Q: How does a small helical protein grip a surface of strands and loops where greasy side chains, charged groups and exposed backbone lie side by side? The target is an Fe-S oxidoreductase from Bacilli, and the binder is a 75-residue minibinder.

The target sequence is: MHVEIHEGVKDWIRSKGNQLTVQLLEVKGCCAPDIQELVVLPRKPKNVQNYREFTIDDLFVYVQTPIAMKEKLVLQLKGFGIFKTVIARVQ

The starting design is: GKKAELEKLVKAMYEEYPKERGKISPKTYEAAERELRIFAKRLDGDDDDDDDDNKLEPEEAAQIIAKRILEAEDN

This is the structural model for those sequences.
């Protein structure tokens, strides 16, 4: 898998502790099947065995194994003010 | 607690949003309130679970809410 990192993303990760997790997050619905959403969290995963580790400069990016089977991961900084965050897209 | 912290972050989001993106639409307010209720309930429940990678901190939940709001406005 190739990891494409856009402007400002590395600095954002450094400000959060040099660790990034890209994973599917299950969001429970009351009456419908659980929904999975691709999320980016500024931390090391607890179950590292479920993730592929990418080292980018001094940063550690952990991508959940099913996501890591895709060809390309794009990390992009989006948001407003203090709520700017990194989003992930897979191709 | 974690719920009160998330509510504070969402209120800050309402103050920051107009500075860069203009007036918050009623649709965006409704989406933000819906997401706040979902994640607030999750944060309270997650304290009782020893879940590993699905546990969220209030700041992480707020960032997901902000992302969802941006996606709703861009459509």

A: It has to cover the nonpolar patches while finding partners for the polar groups it takes away from water. Every structure and binding outcome here is computed, and none is measured. Each design is compared with the running best, initially the starting design, and edits are carried forward only when the prediction improves.

Q: In the binder's acidic loop, Asp53 hydrogen-bonds through its backbone to target Gln23 and Arg43. It also bonds to target Tyr51 and the Lys46 backbone, and rests against Pro45. What does D53R do?

A: It gives a far poorer predicted binder, with no reliable placement on the target. A short carboxylate accepts hydrogen bonds, whereas arginine is a long, positive donor, probably ill suited to this niche between basic residues.

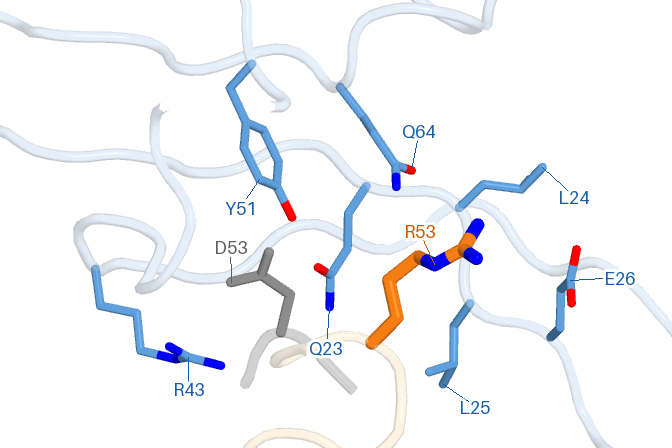
D53R is shown near target Gln23, Arg43 and Tyr51, with the old side chain gray, the new one orange and target residues blue. Here and below, any dashes link polar atoms that lie close in one sampled model; the text counts only contacts that most of the models share.

Q: Arg42, in the binder's second helix, hydrogen-bonds to the backbone of target Glu26. What about R42W?

A: The edit is predicted to be neutral. Tryptophan gives up that bond and lies against target Leu25 and Val27, while a few contacts shift elsewhere. Nonpolar contact may roughly repay the lost polar one.

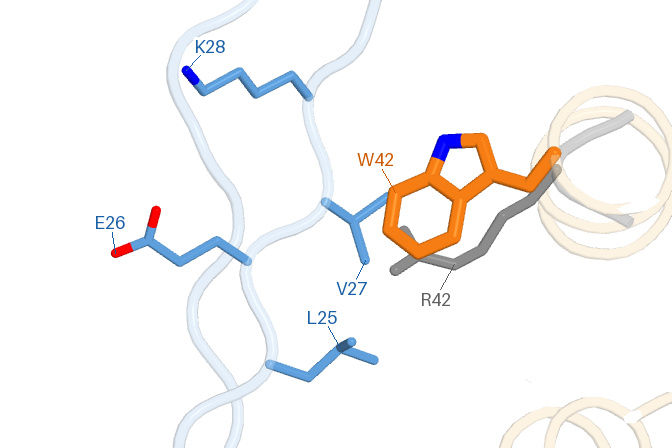
R42W is shown with target Leu25, Glu26, Val27 and Lys28.

Q: Binder Gln63, in the third helix, sits against target Thr85. How does Q63E fare?

A: The predicted effect is strongly negative, and the complex cannot be modelled with confidence. The shape hardly changes, so the likely cost is partly burying a charge or losing the amide's hydrogen-bond donor.

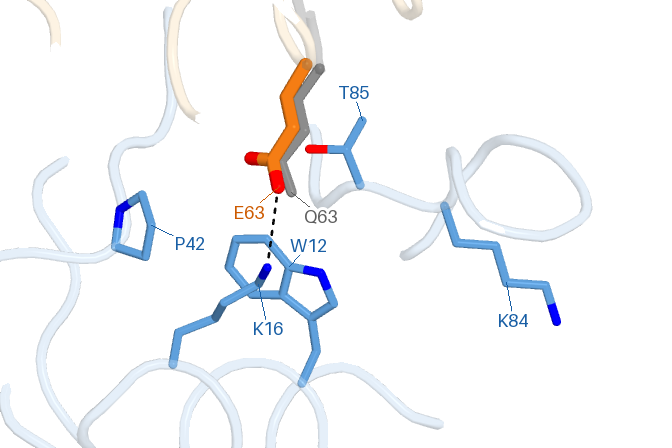
Q63E is shown with target Trp12, Lys16, Pro42, Lys84 and Thr85.

Q: Ala12, in the binder's first helix, only grazes target Phe83. What happens with A12W?

A: This is a much poorer predicted binder, lacking any dependable pose. An indole ring may simply need more room than there is beside that phenylalanine.

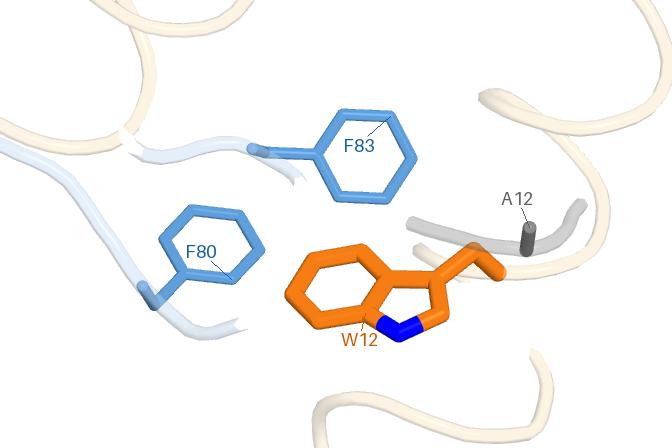
A12W, laid onto the earlier design's pose, is shown with target Phe80 and Phe83.

Q: D53I/L56W changes two residues in the binder's loop: Asp53, with its hydrogen bonds, and Leu56, which leans on target Leu41. What is the result?

A: The pair is predicted to be deleterious, and the binding geometry becomes uncertain. Isoleucine cannot make aspartate's side-chain bonds, and tryptophan adds bulk, but their separate effects are unknown.

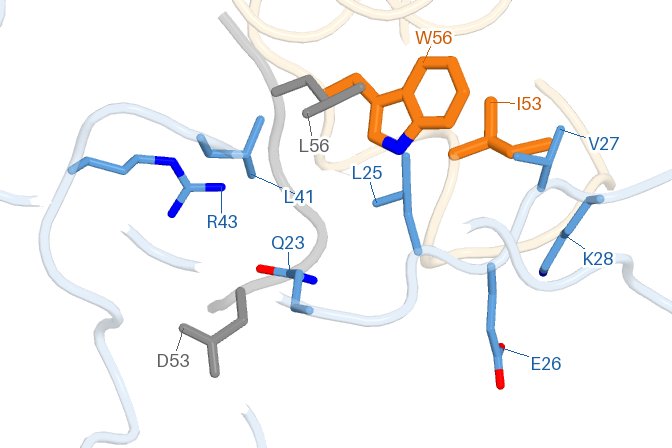
D53I/L56W, laid onto the earlier design's pose, is shown with target Gln23, Leu25, Leu41 and Arg43.

Q: Tyr17, in the binder's first helix, lies against target Phe80. And Y17D?

A: The design is a poorer predicted binder, with no trustworthy pose. A small charged group is presumably a poor substitute for a ring that covers an exposed aromatic side chain.

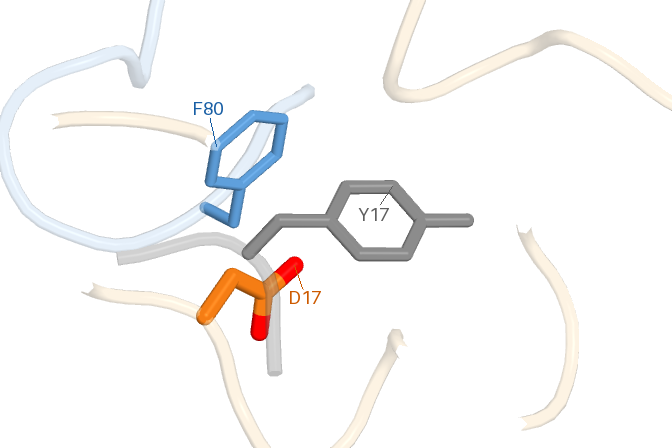
Y17D, laid onto the earlier design's pose, is shown with target Phe80.

Q: Y17N/D52E alters that same tyrosine along with binder Asp52, a loop residue touching target Lys46. How does it do?

A: The predicted effect is negative, again without a settled pose. Asparagine is uncharged, so losing the ring could explain both results at position 17, although this design cannot exclude a contribution from D52E.

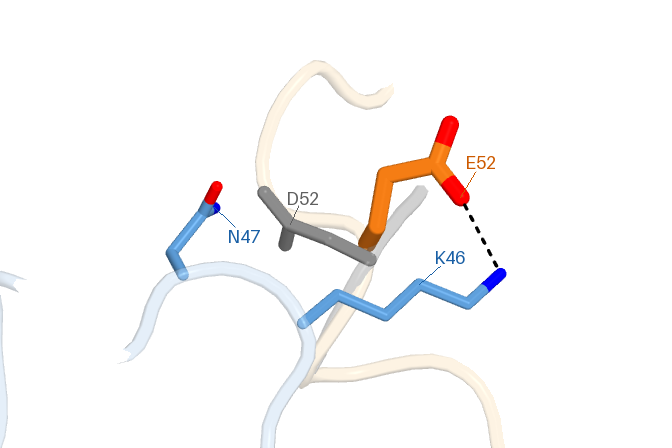
The D52E edit of this pair is shown with target Lys46 and Asn47.

Q: Lys67, in the binder's third helix, forms a salt bridge with target Glu37, bonds to the Leu38 backbone and touches Ile87. What does K67Q do?

A: It gives a better predicted binder and becomes the running best. Gln67 hydrogen-bonds to the backbone of target Val40 and fits against Thr85 and Ile87. A neutral amide may suit this partly nonpolar strand surface better than a charge does. Elsewhere, binder Asn54 gains a bond to the target's Glu26 backbone, binder Gln63 reaches target Trp12, and binder Leu56 leaves target Leu41.

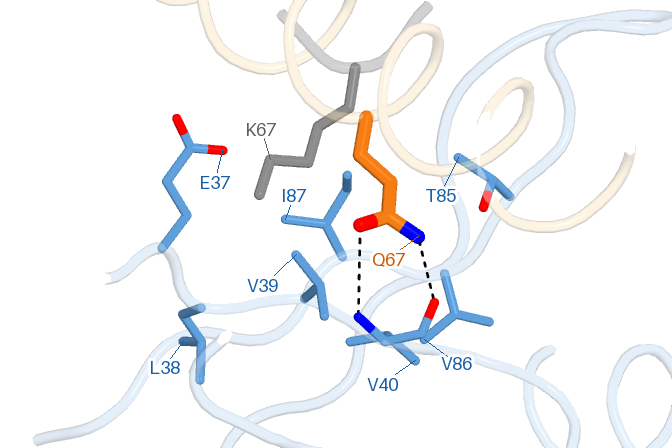
K67Q is shown with target Glu37, Leu38, Val40, Thr85 and Ile87.

Q: Binder Asp51, in the loop, bonds through its backbone to target Asn47, and Glu71, in the third helix, touches target Ile87. What about D51Q/E71W?

A: Together they are predicted to be deleterious. Gln51 only brushes target Glu26, and Trp71 makes scant contact with target Gln36 and Ile87. Binder Arg68 also loses its salt bridge to target Glu37, and binder Gln63 its bond to target Thr85. The new residues seem to return little for those losses, though neither can be singled out.

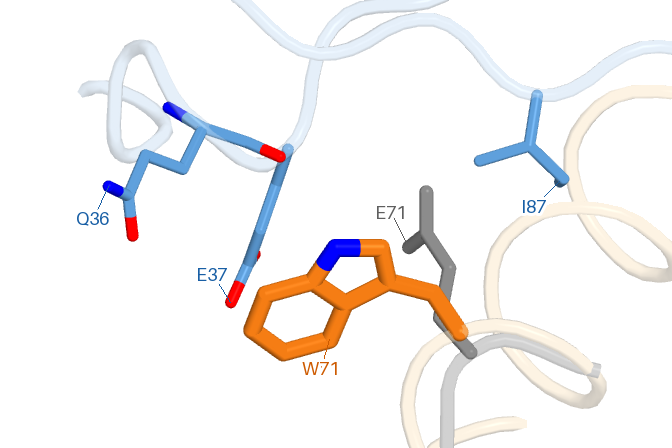
The E71W edit of this pair is shown with target Gln36, Glu37 and Ile87.

Q: In the running best, the binder's loop residue Leu56 rests on target Leu25. How does L56E fare?

A: It is a far poorer predicted binder. Glutamate hardly reaches Leu25, and the neighboring loop loosens: binder Asp53 loses its backbone bond to target Arg43 and its contact with Pro45, and binder Asn54 loses its bond to target Glu26. The leucine probably helps seat the whole loop.

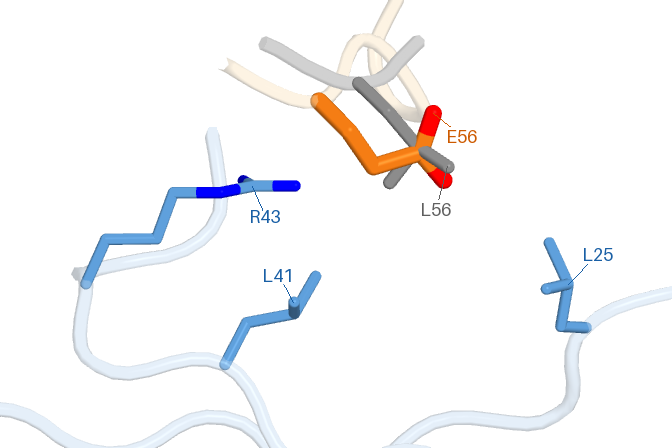
L56E is shown with target Leu25, Leu41 and Arg43.

Q: In the binder's third helix, Glu60 pairs with target Arg43 and touches Leu41, while Leu70 contacts target Lys78, Gly79 and Phe83. What comes of E60Y/L70S?

A: The predicted effect is strongly negative, and no convincing complex emerges. A salt bridge and a nonpolar contact surface are removed together, so either edit or both could be responsible.

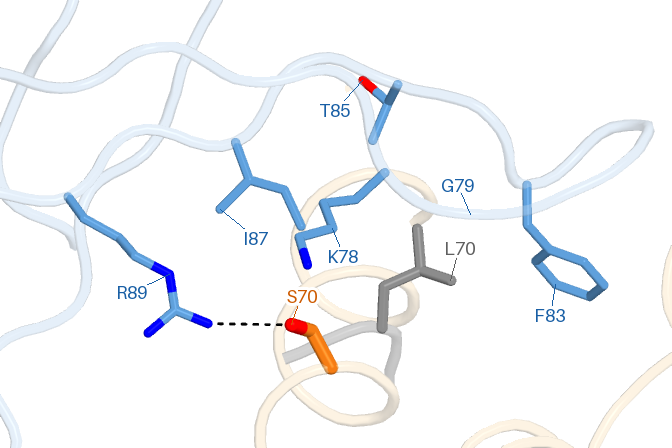
The L70S edit of this pair is shown with target Lys78, Gly79, Phe83 and Ile87.

Q: Ala66, also in that binder helix, makes only glancing contact with target Phe83. What does A66L do?

A: The edit is predicted to be strongly beneficial and joins K67Q in the running best. Leu66 nestles against target Phe80, Phe83, Lys84 and Thr85. In the binder's first helix, Ala12 gains contact with Phe83, and Met13 and Glu16 with Phe80, although Gln63 slips off target Trp12. Leucine likely fills a gap, letting two helices close around the target's aromatic loop.

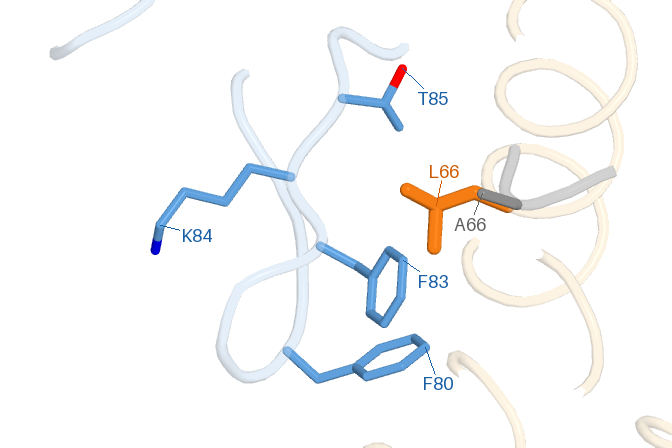
A66L is shown with target Phe80, Phe83, Lys84 and Thr85.

Q: Phe39, in the binder's second helix, lies against target Leu25. And F39E?

A: The predicted effect is negligible. Glu39 ends up near the like charge of target Glu37, and binder Asn54 loses its bond to the target's Glu26 backbone. Binder Arg42 moves against Leu25, which may compensate, but the contacts do not fully explain the tolerance.

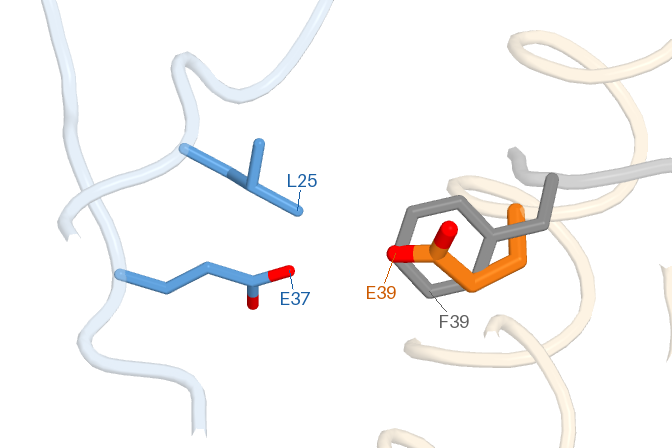
F39E is shown with target Leu25 and Glu37.

Q: Glu20, in the binder's first helix, touches target Phe80 and bonds to the Gly81 backbone. What happens with E20Q?

A: It is predicted to be neutral. Gln20 stays against Phe80 and Gly81 without the hydrogen bond, suggesting that covering this surface matters more than the bond or the charge.

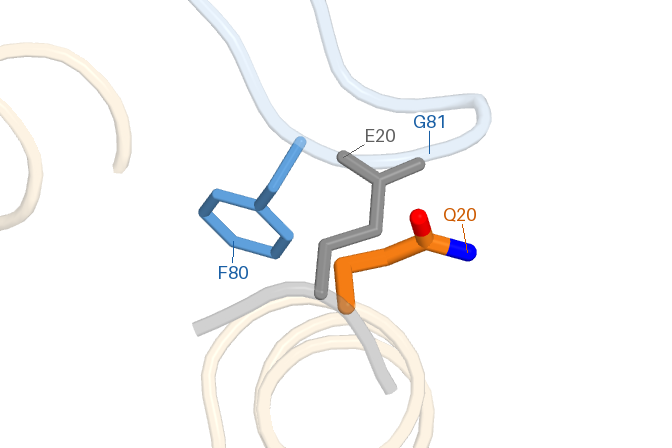
E20Q is shown with target Phe80 and Gly81.

Q: Its neighbor in the binder, Arg21, bonds to the backbone of target Gly79 and also touches Phe80. How does R21M do?

A: The design is neither a better nor a poorer predicted binder. Methionine keeps the Phe80 contact and drops the bond. Its chain can apparently stand in for the nonpolar stem of arginine.

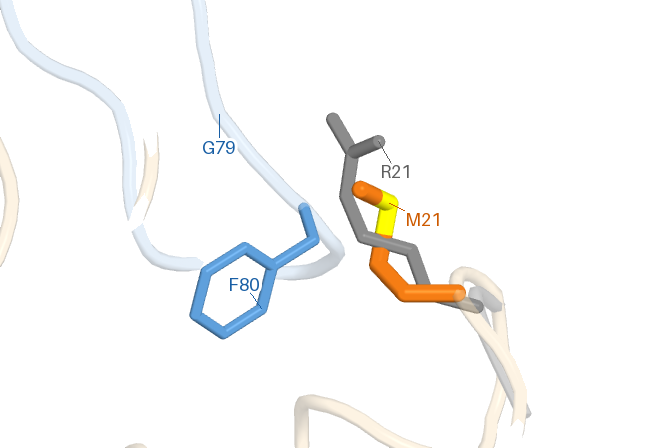
R21M is shown with target Gly79 and Phe80.

Q: The binder's loop residue Asp52 now just skims target Asn47. What does D52E do alone?

A: The edit is predicted to be neutral. Glu52 reaches target Lys46, and binder Asp51 gains a bond to Asn47, with no evident benefit. That points to Y17N as the likelier cause of the earlier pair's decline, though the surrounding design has since changed.

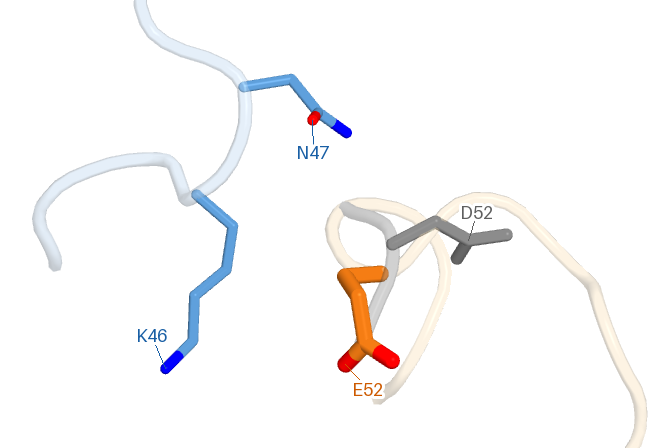
D52E is shown with target Lys46 and Asn47.

Q: Binder Arg42 still bonds to the target's Glu26 backbone, and binder Gln63 bonds to target Thr85. What about R42Q/Q63M?

A: This is a better predicted binder, and both edits enter the running best. Gln42 only grazes target Lys28, while Met63 settles against target Trp12 and Pro42. A flexible nonpolar chain plausibly suits those rings, which would fit the poor prediction for glutamate at 63. Neither edit appears alone, however, so the gain belongs to the pair.

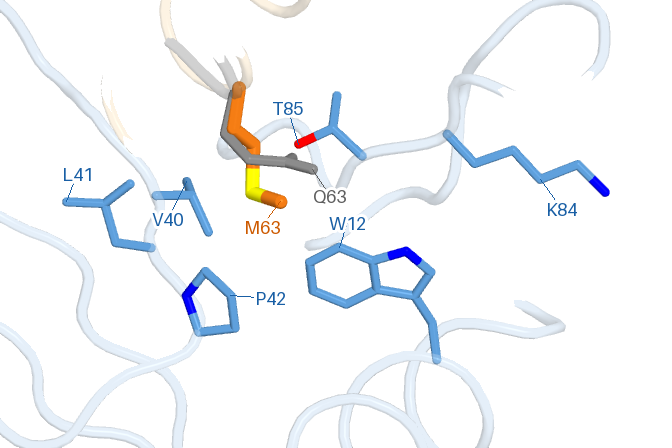
The Q63M edit of this pair is shown with target Trp12, Pro42, Lys84 and Thr85.

Q: Ile64, in the binder's third helix, contacts target Val39 and Leu41. How does I64V fare?

A: The predicted effect is about nil, so isoleucine stays. Valine keeps Val39 and touches target Leu25 in place of Leu41, while binder Arg34 loses a salt bridge to target Glu37. Either branched side chain seems adequate for this nonpolar patch.

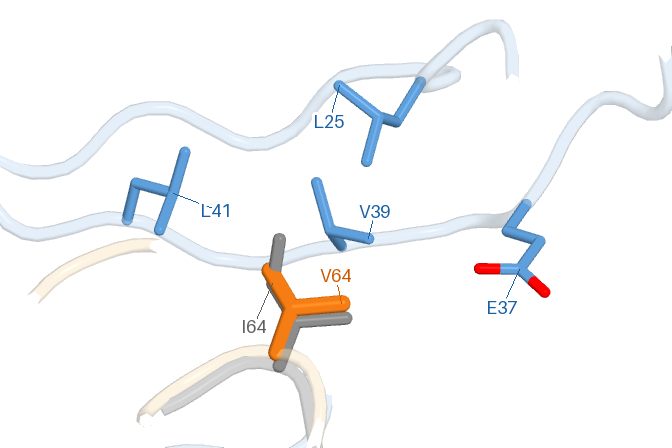
I64V is shown with target Leu25, Glu37, Val39 and Leu41.

Q: Which design is best overall?

A: The one carrying R42Q/Q63M/A66L/K67Q. It is a far better predicted binder than the starting design, and its interface is modelled with confidence.

Its sequence is: GKKAELEKLVKAMYEEYPKERGKISPKTYEAAERELRIFAKQLDGDDDDDDDDNKLEPEEAAMIILQRILEAEDN

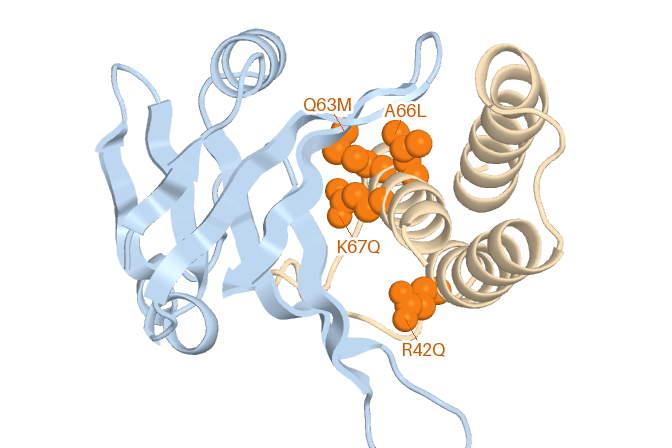
The whole final complex is shown with the target pale blue, the binder pale orange and the side chains that differ from the start as orange spheres.

Q: What does this target want from a binder?

A: The predictions favor a snug nonpolar cradle for target Phe80 and Phe83, with leucine at binder position 66, an aromatic ring at 17 and a small residue at 12. Binder Met13 and Leu70 line the same region. Along the target's strands, they favor glutamine at binder 67 to meet the Val40 backbone, leucine at 56 against Leu25, and a branched nonpolar residue at 64. Methionine at 63, facing target Trp12 and Pro42, is favored in combination with glutamine at 42.

The main polar anchor appears to be binder Asp53, bonded into the target's surface around Arg43, Lys46 and Tyr51. The salt bridge from binder Glu60 to target Arg43 also looks worth keeping, though it is changed only as part of a pair. Binder positions 20, 21, 39, 42 and 52 tolerate the single edits tried. The predictions argue against acids at 17, 56 or 63, a large ring at 12, and a long positive side chain at 53.